The target was a DUF779 domain-containing protein.

Target sequence: MVKRVEVTPEALQMIRFLKEKHGPIMFHQSGGCCEGSAPMCYKQGDFQVGSVDLLLETIDEDVPFYMHEALYRYNKHTQIIVDLIDGFGSGFSLESLEGKSFLSRSRMFTDEEYAEIKKSL

Starting minibinder sequence: SALRELEEFAREFRAAAERLGAEEYQRALESFVERVRRAPERFSEELVREALEFWRLLLEKIEEARQ

Here is the predicted structure of the unmutated complex.
């Protein structure tokens, strides 16, 4: 079954490391209608999830990925792929303590994928 | 407040970052300060204080690397 959010092997490894180090974590992605918005990784409870935040996926069984509804409307036809790169990203995100930065890559769902995925949100 | 402490530190960090050539880190810190300022209710005081400690330690590491 296709997912709204996938992760690369490198990102998954970091997610598991951060869970071990910090306990329960979450992702939140916001931004304007423009490219370049990065997902932020916080400890659960440190960022206050509100009614404007849509739960797109639960990664690795227990890591929720939220997206602001305004950004979701711009991205509803795309799969988000969370990747990990070296370097220092913007803001404060847990992976930054390890010298890394999460980022979102995207691809369009196929017509068949989208027909299936739109049933679920 | 933790936000006011963070803002004060960001000004101190700017001076040090300019001297040390670490403007990338200063831009990241200023971006975080702006996110909190725009919606302070969305960020726990604990998160803001953890960010303060992270940035303090980062500055110490940059200073050590530049000596």
């Amino acid at each position: 079954m296709v997912k709204r959010v996938e992760v690369t092997p490198e990102a998954l490894q970091m997610i598991r490391f951060l869970k071990e180090k910090h306990g329960p974590i979450m992702f939140h992605q916001s931004g304007g209608c423009c490219e370049g918005s990065a997902p932020m990784c916080y400890k659960q409870g440190d960022f206050q999830v509100g009614s404007v935040d849509l739960l797109l996926e639960t990664i690795d069984e227990d890591v929720p990925f939220y997206m602001h509804e305004a950004l979701y409307r711009y991205n509803k036809h795309t799969q988000i792929i969370v990747d990990l790169i070296d370097g220092f990203g913007s803001g404060f995100s847990l992976e930054s303590l390890e010298g890394k930065s999460f980022l979102s890559r995207s691809r369009m769902f196929t017509d068949e994928e989208y027909a299936e995925i739109k049933k679920s949100l | 407040s933790a936000l006011r402490e963070l803002e004060e530190f960001a000004r101190e960090f700017r001076a040090a970052a300019e001297r040390l050539g670490a403007e990338e880190y200063q831009r990241a810190l200023e971006s975080f300060v702006e996110r909190v300022r725009r919606a302070p209710e969305r960020f726990s005081e604990e998160l803001v204080r953890e960010a303060l400690e992270f940035w303090r330690l980062l500055l110490e590491k940059i200073e050590e690397a530049r000596q």

All structures and binding outcomes described here are computational predictions, and none was measured.

The first mutant combined Tyr25→Phe and Arg42→Glu. Tyr25, in the binder's second helix, rested against target Phe88. Arg42, in the following loop, touched target Phe47, hydrogen-bonded to the backbone of Gln48 and formed a salt bridge with Asp53. The mutant was a far poorer predicted binder, so the starting design remained the baseline. No reliable binding pose emerged. Placing a negative charge near target Asp53 was a plausible cause, although this pair could not separate the two substitutions.

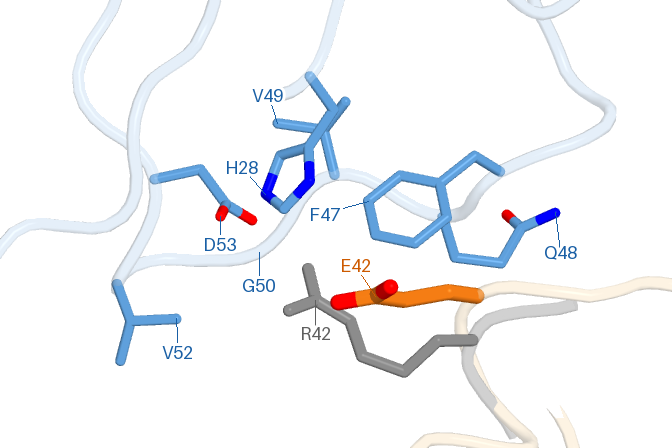
Arg42→Glu overlaid on the earlier pose near target Phe47, Gln48 and Asp53, with the old side chain gray, the new one orange and target residues blue. These views use one predicted model apiece and draw its polar contacts as dashes; the text follows the consensus of the predictions, so the two can differ.

Glu46→Ser and Leu47→Ile changed the binder's third helix, where Glu46 grazed target Asp46 and Leu47 lay against target Tyr42, Asp46 and Phe92. The modelled interface improved, and both substitutions entered the baseline. The new residues kept the same partners, while binder Glu24 gained packing and a hydrogen bond with target Phe88. Removing a negative charge near Asp46 may have helped, as may isoleucine's different branching.

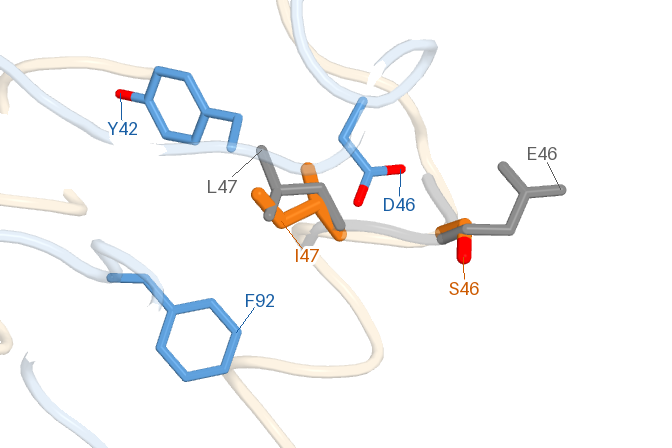
Leu47→Ile and Glu46→Ser beside target Tyr42, Asp46 and Phe92.

Next came Arg35→Ala with Phe54→Ile. Arg35, in the second helix, contacted target Met40, and Phe54, in the third, met target Phe88, Phe92 and Leu97. Together they were predicted to diminish binding sharply. The binder could no longer be placed with confidence, perhaps because shrinking both side chains removed too much packing surface.

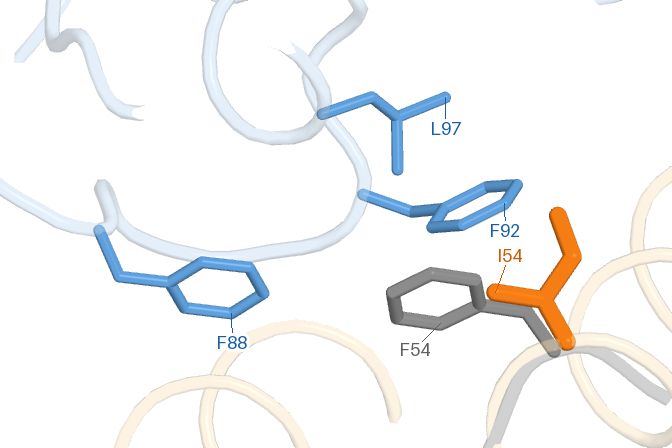
Phe54→Ile overlaid on the earlier pose among target Phe88, Phe92 and Leu97.

Phe43→Leu was paired with Ile47→Lys. The binder's loop residue Phe43 touched target Tyr42 and Phe47, while Ile47 touched target Tyr42, Asp46 and Phe92. The modelled interface deteriorated severely, leaving no dependable pose. Losing an aromatic ring, forcing a charge among the target's rings, or both could have been responsible.

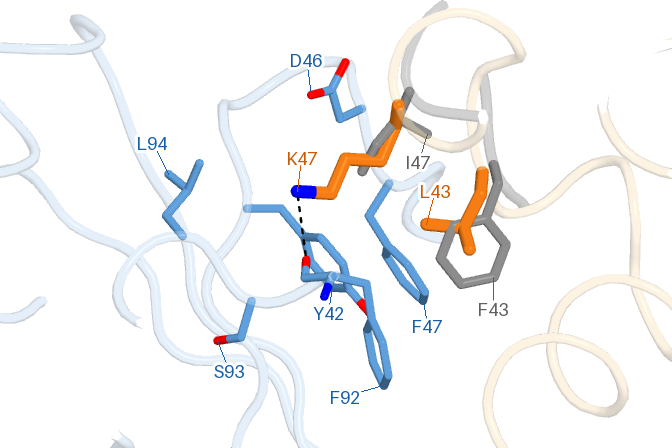
Ile47→Lys and Phe43→Leu with target Tyr42, Asp46, Phe47 and Phe92.

Another mutant carried Arg38→Leu and Phe54→Tyr. Arg38, in the second helix, had no consistent partner, whereas Phe54 sat against target Phe88, Phe92 and Leu97. Predicted binding was essentially unchanged, and the baseline stood. Tyr54 kept Phe92 and Leu97 but lost Phe88, suggesting that the retained ring preserved enough of the packing.

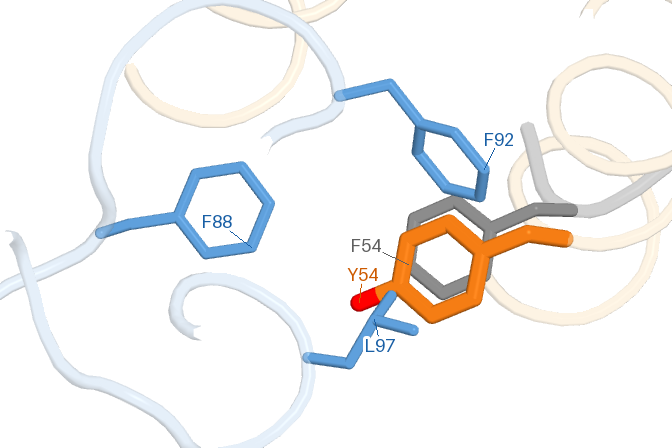
Phe54→Tyr beside target Phe88, Phe92 and Leu97.

Ala28→Tyr was then combined with Arg42→Glu. In the second helix, Ala28 touched target Phe88 and shared a backbone hydrogen bond with Gly91, while Arg42 engaged target Phe47, Gln48 and Asp53. The result was a much poorer predicted binder with no trustworthy pose. Crowding by the tyrosine and repulsion of the glutamate were both possible explanations.

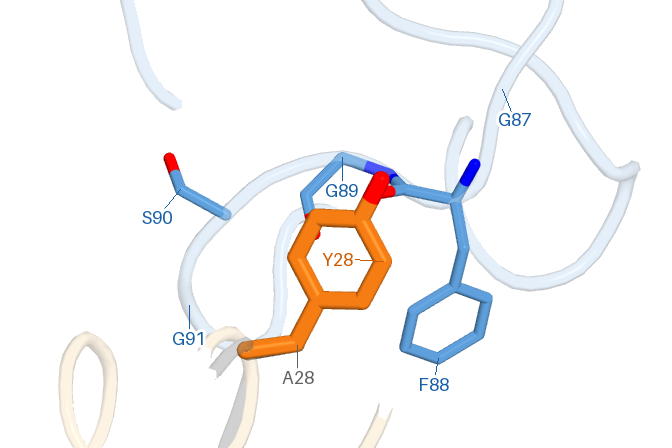
Ala28→Tyr superimposed on the earlier pose near target Phe88, Gly89 and Gly91.

Ser44→Phe altered a binder loop residue that nestled against target Asp46 and made hydrogen bonds to it, including one between their backbones. This substitution was predicted to diminish binding greatly. The complex had no well-defined arrangement, probably because a bulky ring could neither fit serine's space nor replace its hydroxyl.

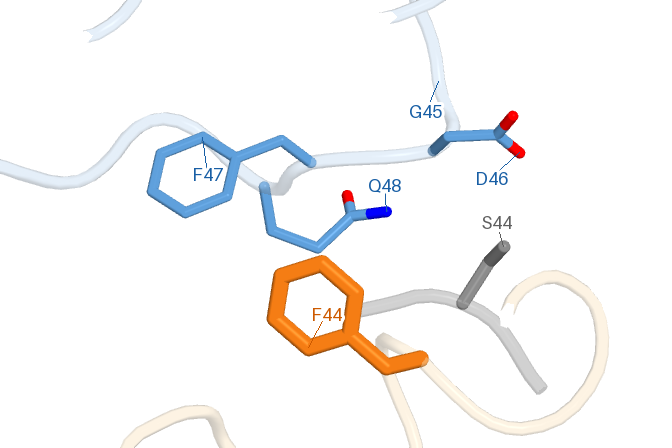
Ser44→Phe overlaid on the earlier pose beside target Gly45, Asp46 and Phe47.

Arg42→Ile put a branched hydrocarbon where arginine had reached target Phe47, Gln48 and Asp53. The modelled interface deteriorated drastically, and no convincing pose remained. Since isoleucine brought no repelling charge, the loss of arginine's reach and polar bonds seemed enough to explain the result.

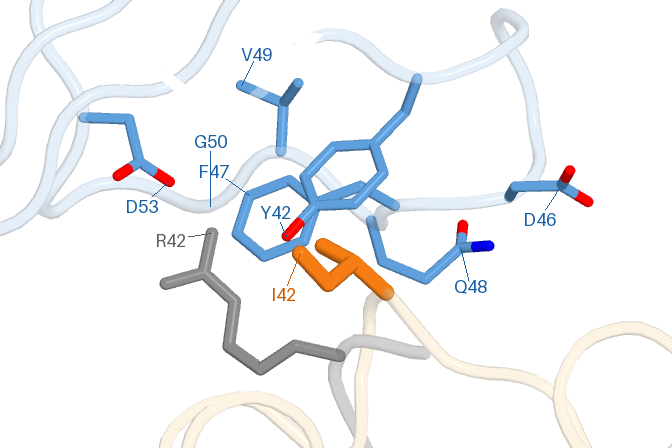
Arg42→Ile superimposed on the earlier pose near target Phe47, Gln48 and Asp53.

Phe54→Tyr was also tried alone, adding a hydroxyl to the ring that contacted target Phe88, Phe92 and Leu97. The mutant was neither a better nor a poorer predicted binder, and it was not carried forward. Tyrosine kept all of those partners, so the hydroxyl appeared to be tolerated without adding anything useful.

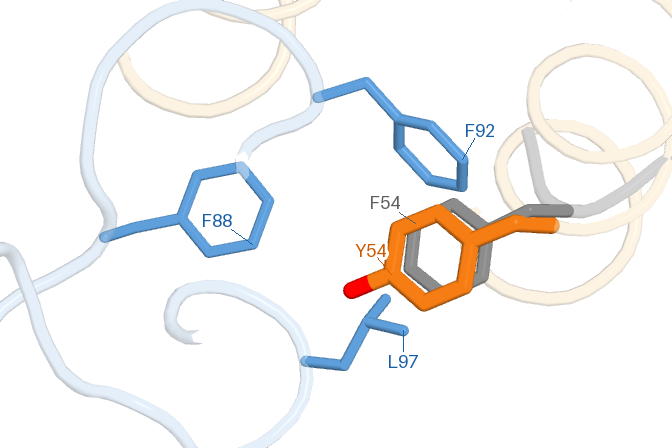
Phe54→Tyr with target Phe88, Phe92 and Leu97.

The following mutant joined Ile47→His to Phe54→Tyr. Ile47 lay against target Tyr42, Asp46 and Phe92, and Phe54 against target Phe88, Phe92 and Leu97. The pair was predicted to diminish binding. Both positions kept their partners, but binder Glu24 lost its hold on target Phe88, and binder Ala28 its backbone bond to Gly91. Because Phe54→Tyr alone had been neutral, histidine was the likelier cause, its flat, polar ring perhaps fitting less well than isoleucine.

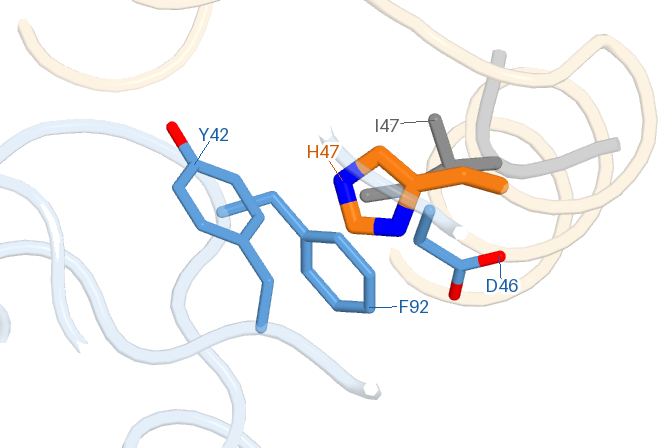
Ile47→His beside target Tyr42, Asp46 and Phe92.

On its own, Arg42→Glu reversed the charge of the residue that paired with target Asp53 and contacted Phe47 and Gln48. This made a far poorer predicted binder, without a credible pose. Glutamate presumably turned attraction to Asp53 into repulsion. The substitution could thus account for both earlier mutants containing it, leaving the effects of Tyr25→Phe and Ala28→Tyr unknown.

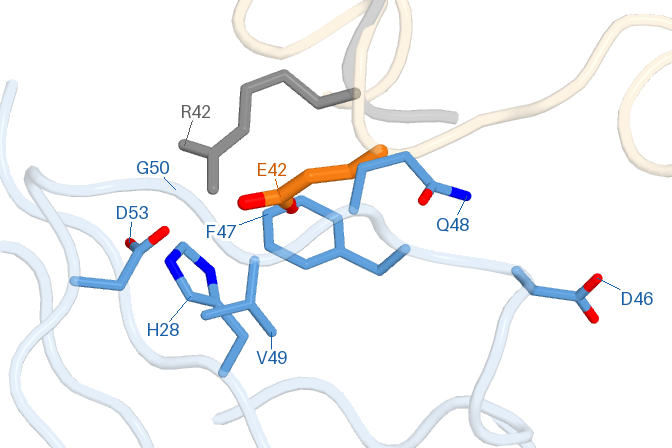
Arg42→Glu overlaid on the earlier pose near target Phe47, Gln48 and Asp53.

Glu24→Arg and Ala28→Lys introduced positive charges into the second helix. Both original residues touched target Phe88, with Glu24 hydrogen-bonding to its backbone and Ala28 to that of target Gly91. The modelled interface deteriorated. Lys28 leaned on Phe88 and bonded to the backbones of Phe88 and Gly89, but Arg24 found no lasting partner. The new bonds apparently did not make up for those lost.

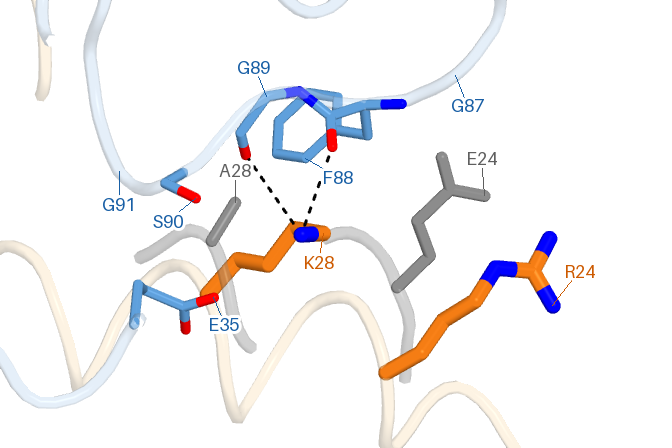
Ala28→Lys and Glu24→Arg near target Phe88, Gly89 and Gly91.

With Arg42→Leu, a different hydrophobic side chain replaced the arginine that engaged target Phe47, Gln48 and Asp53. Binding was predicted to diminish steeply, and the binder's placement became uncertain. Leucine, isoleucine and glutamate all lack arginine's length and positive charge, which pointed to the salt bridge as a likely anchor.

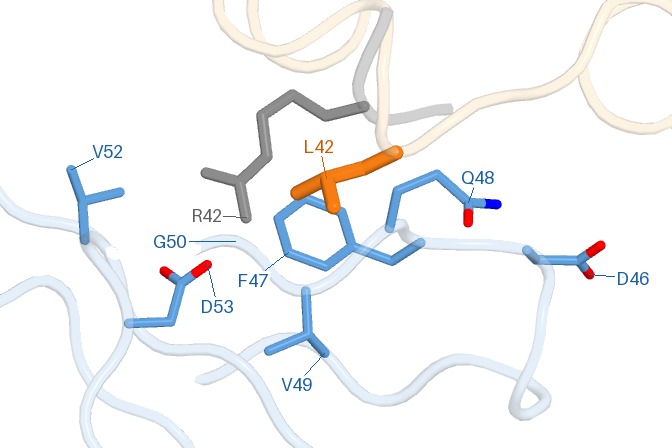
Arg42→Leu superimposed on the earlier pose beside target Phe47, Gln48 and Asp53.

Trp55→Phe trimmed an aromatic residue of the third helix that rested on target Phe88. This mutant was a better predicted binder and became the baseline. Phe55 retained Phe88 and also reached target Phe92, suggesting that the smaller ring settled more snugly against the target's aromatic patch.

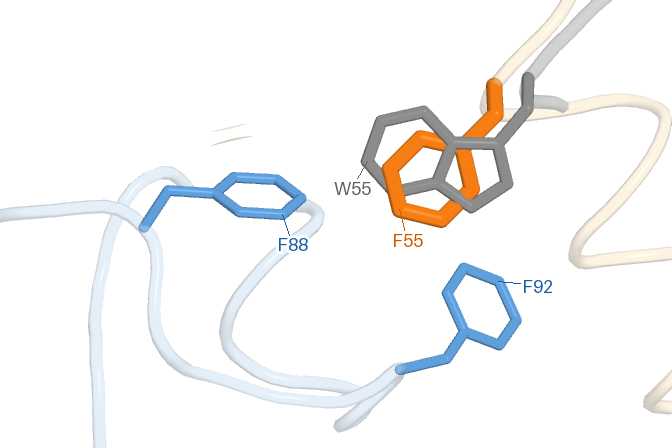
Trp55→Phe beside target Phe88 and Phe92.

Ala28→Leu enlarged the small residue that touched target Phe88 and bonded to the Gly91 backbone. Relative to the new baseline, the modelled interface deteriorated. Leu28 contacted target Phe88, Ser90 and Gly91, but the backbone bond disappeared, and binder Phe54 and Phe55 both parted from Phe88. The added bulk may have pushed this target loop away from its other partners.

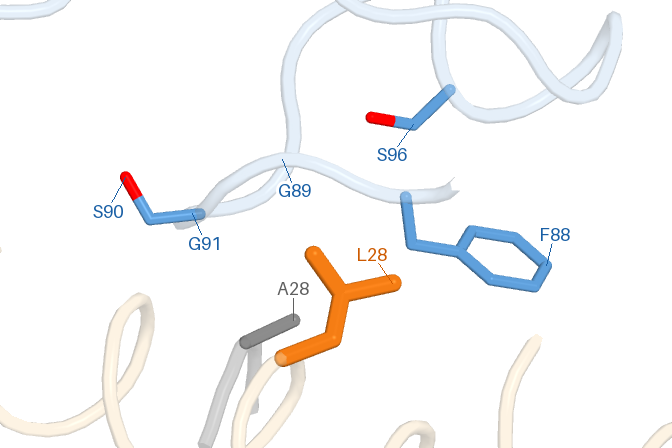
Ala28→Leu near target Phe88, Ser90 and Gly91.

Arg35→Phe exchanged the charged side chain lying against target Met40 for an aromatic one. The substitution was predicted to boost binding and was kept. Phe35 met target Phe47 instead, and the pose shifted. Binder Phe43 gained target Asp46 and Phe92, and binder Phe54 gained Ser96, while binder Glu24 and Ala28 let go of Phe88. Contact between the rings, together with the reseated binder, probably outweighed those losses.

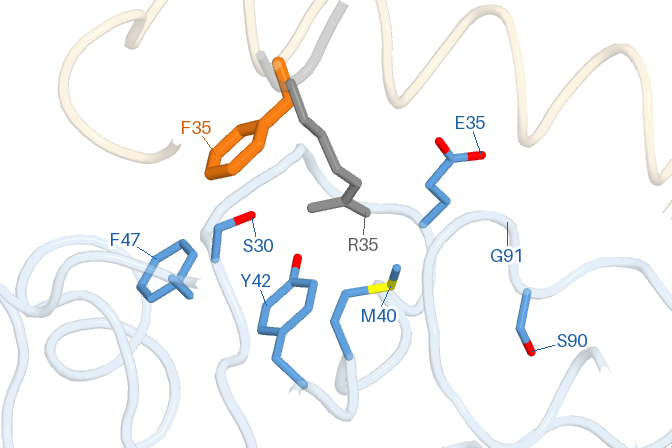
Arg35→Phe with target Met40, Tyr42 and Phe47.

The best design overall carried Arg35→Phe, Glu46→Ser, Leu47→Ile and Trp55→Phe. It was a far better predicted binder than the starting design, with a confidently modelled interface.

Final sequence: SALRELEEFAREFRAAAERLGAEEYQRALESFVEFVRRAPERFSESIVREALEFFRLLLEKIEEARQ

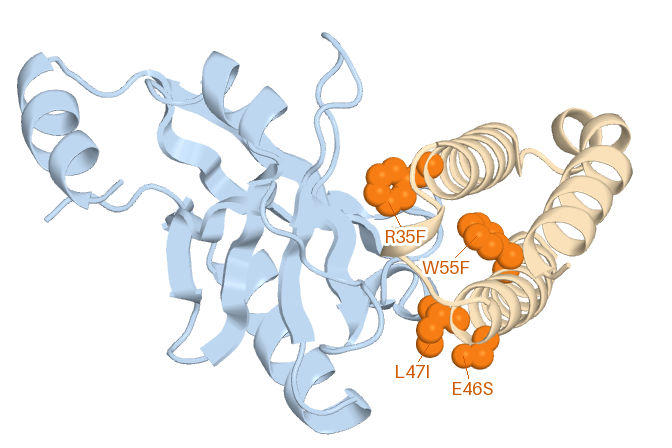
The whole final complex, with the target pale blue, the binder pale orange and side chains that differ from the start shown as orange spheres.

For this target, the predictions favored a charged anchor beside a broad hydrophobic surface. The anchor was binder Arg42, bonded to target Gln48 and Asp53. Phenylalanines at binder positions 32, 35, 43, 54 and 55 together covered target Tyr42, Phe47, Phe92 and Leu97, while binder Leu58, Ile62 and Ala65 met Phe88 in the final pose. Phenylalanine was preferred to arginine at 35 and to tryptophan at 55, and tyrosine was tolerated at 54. Ser46 and Ile47 were favored as a pair.

The predictions argued against acidic or aliphatic replacements for binder Arg42, a large ring in place of Ser44, and extra bulk at Ala28. Less certainly, because the substitutions came in pairs, they also disfavored polar or charged residues at binder position 47 and the loss of the rings at 43 and 54.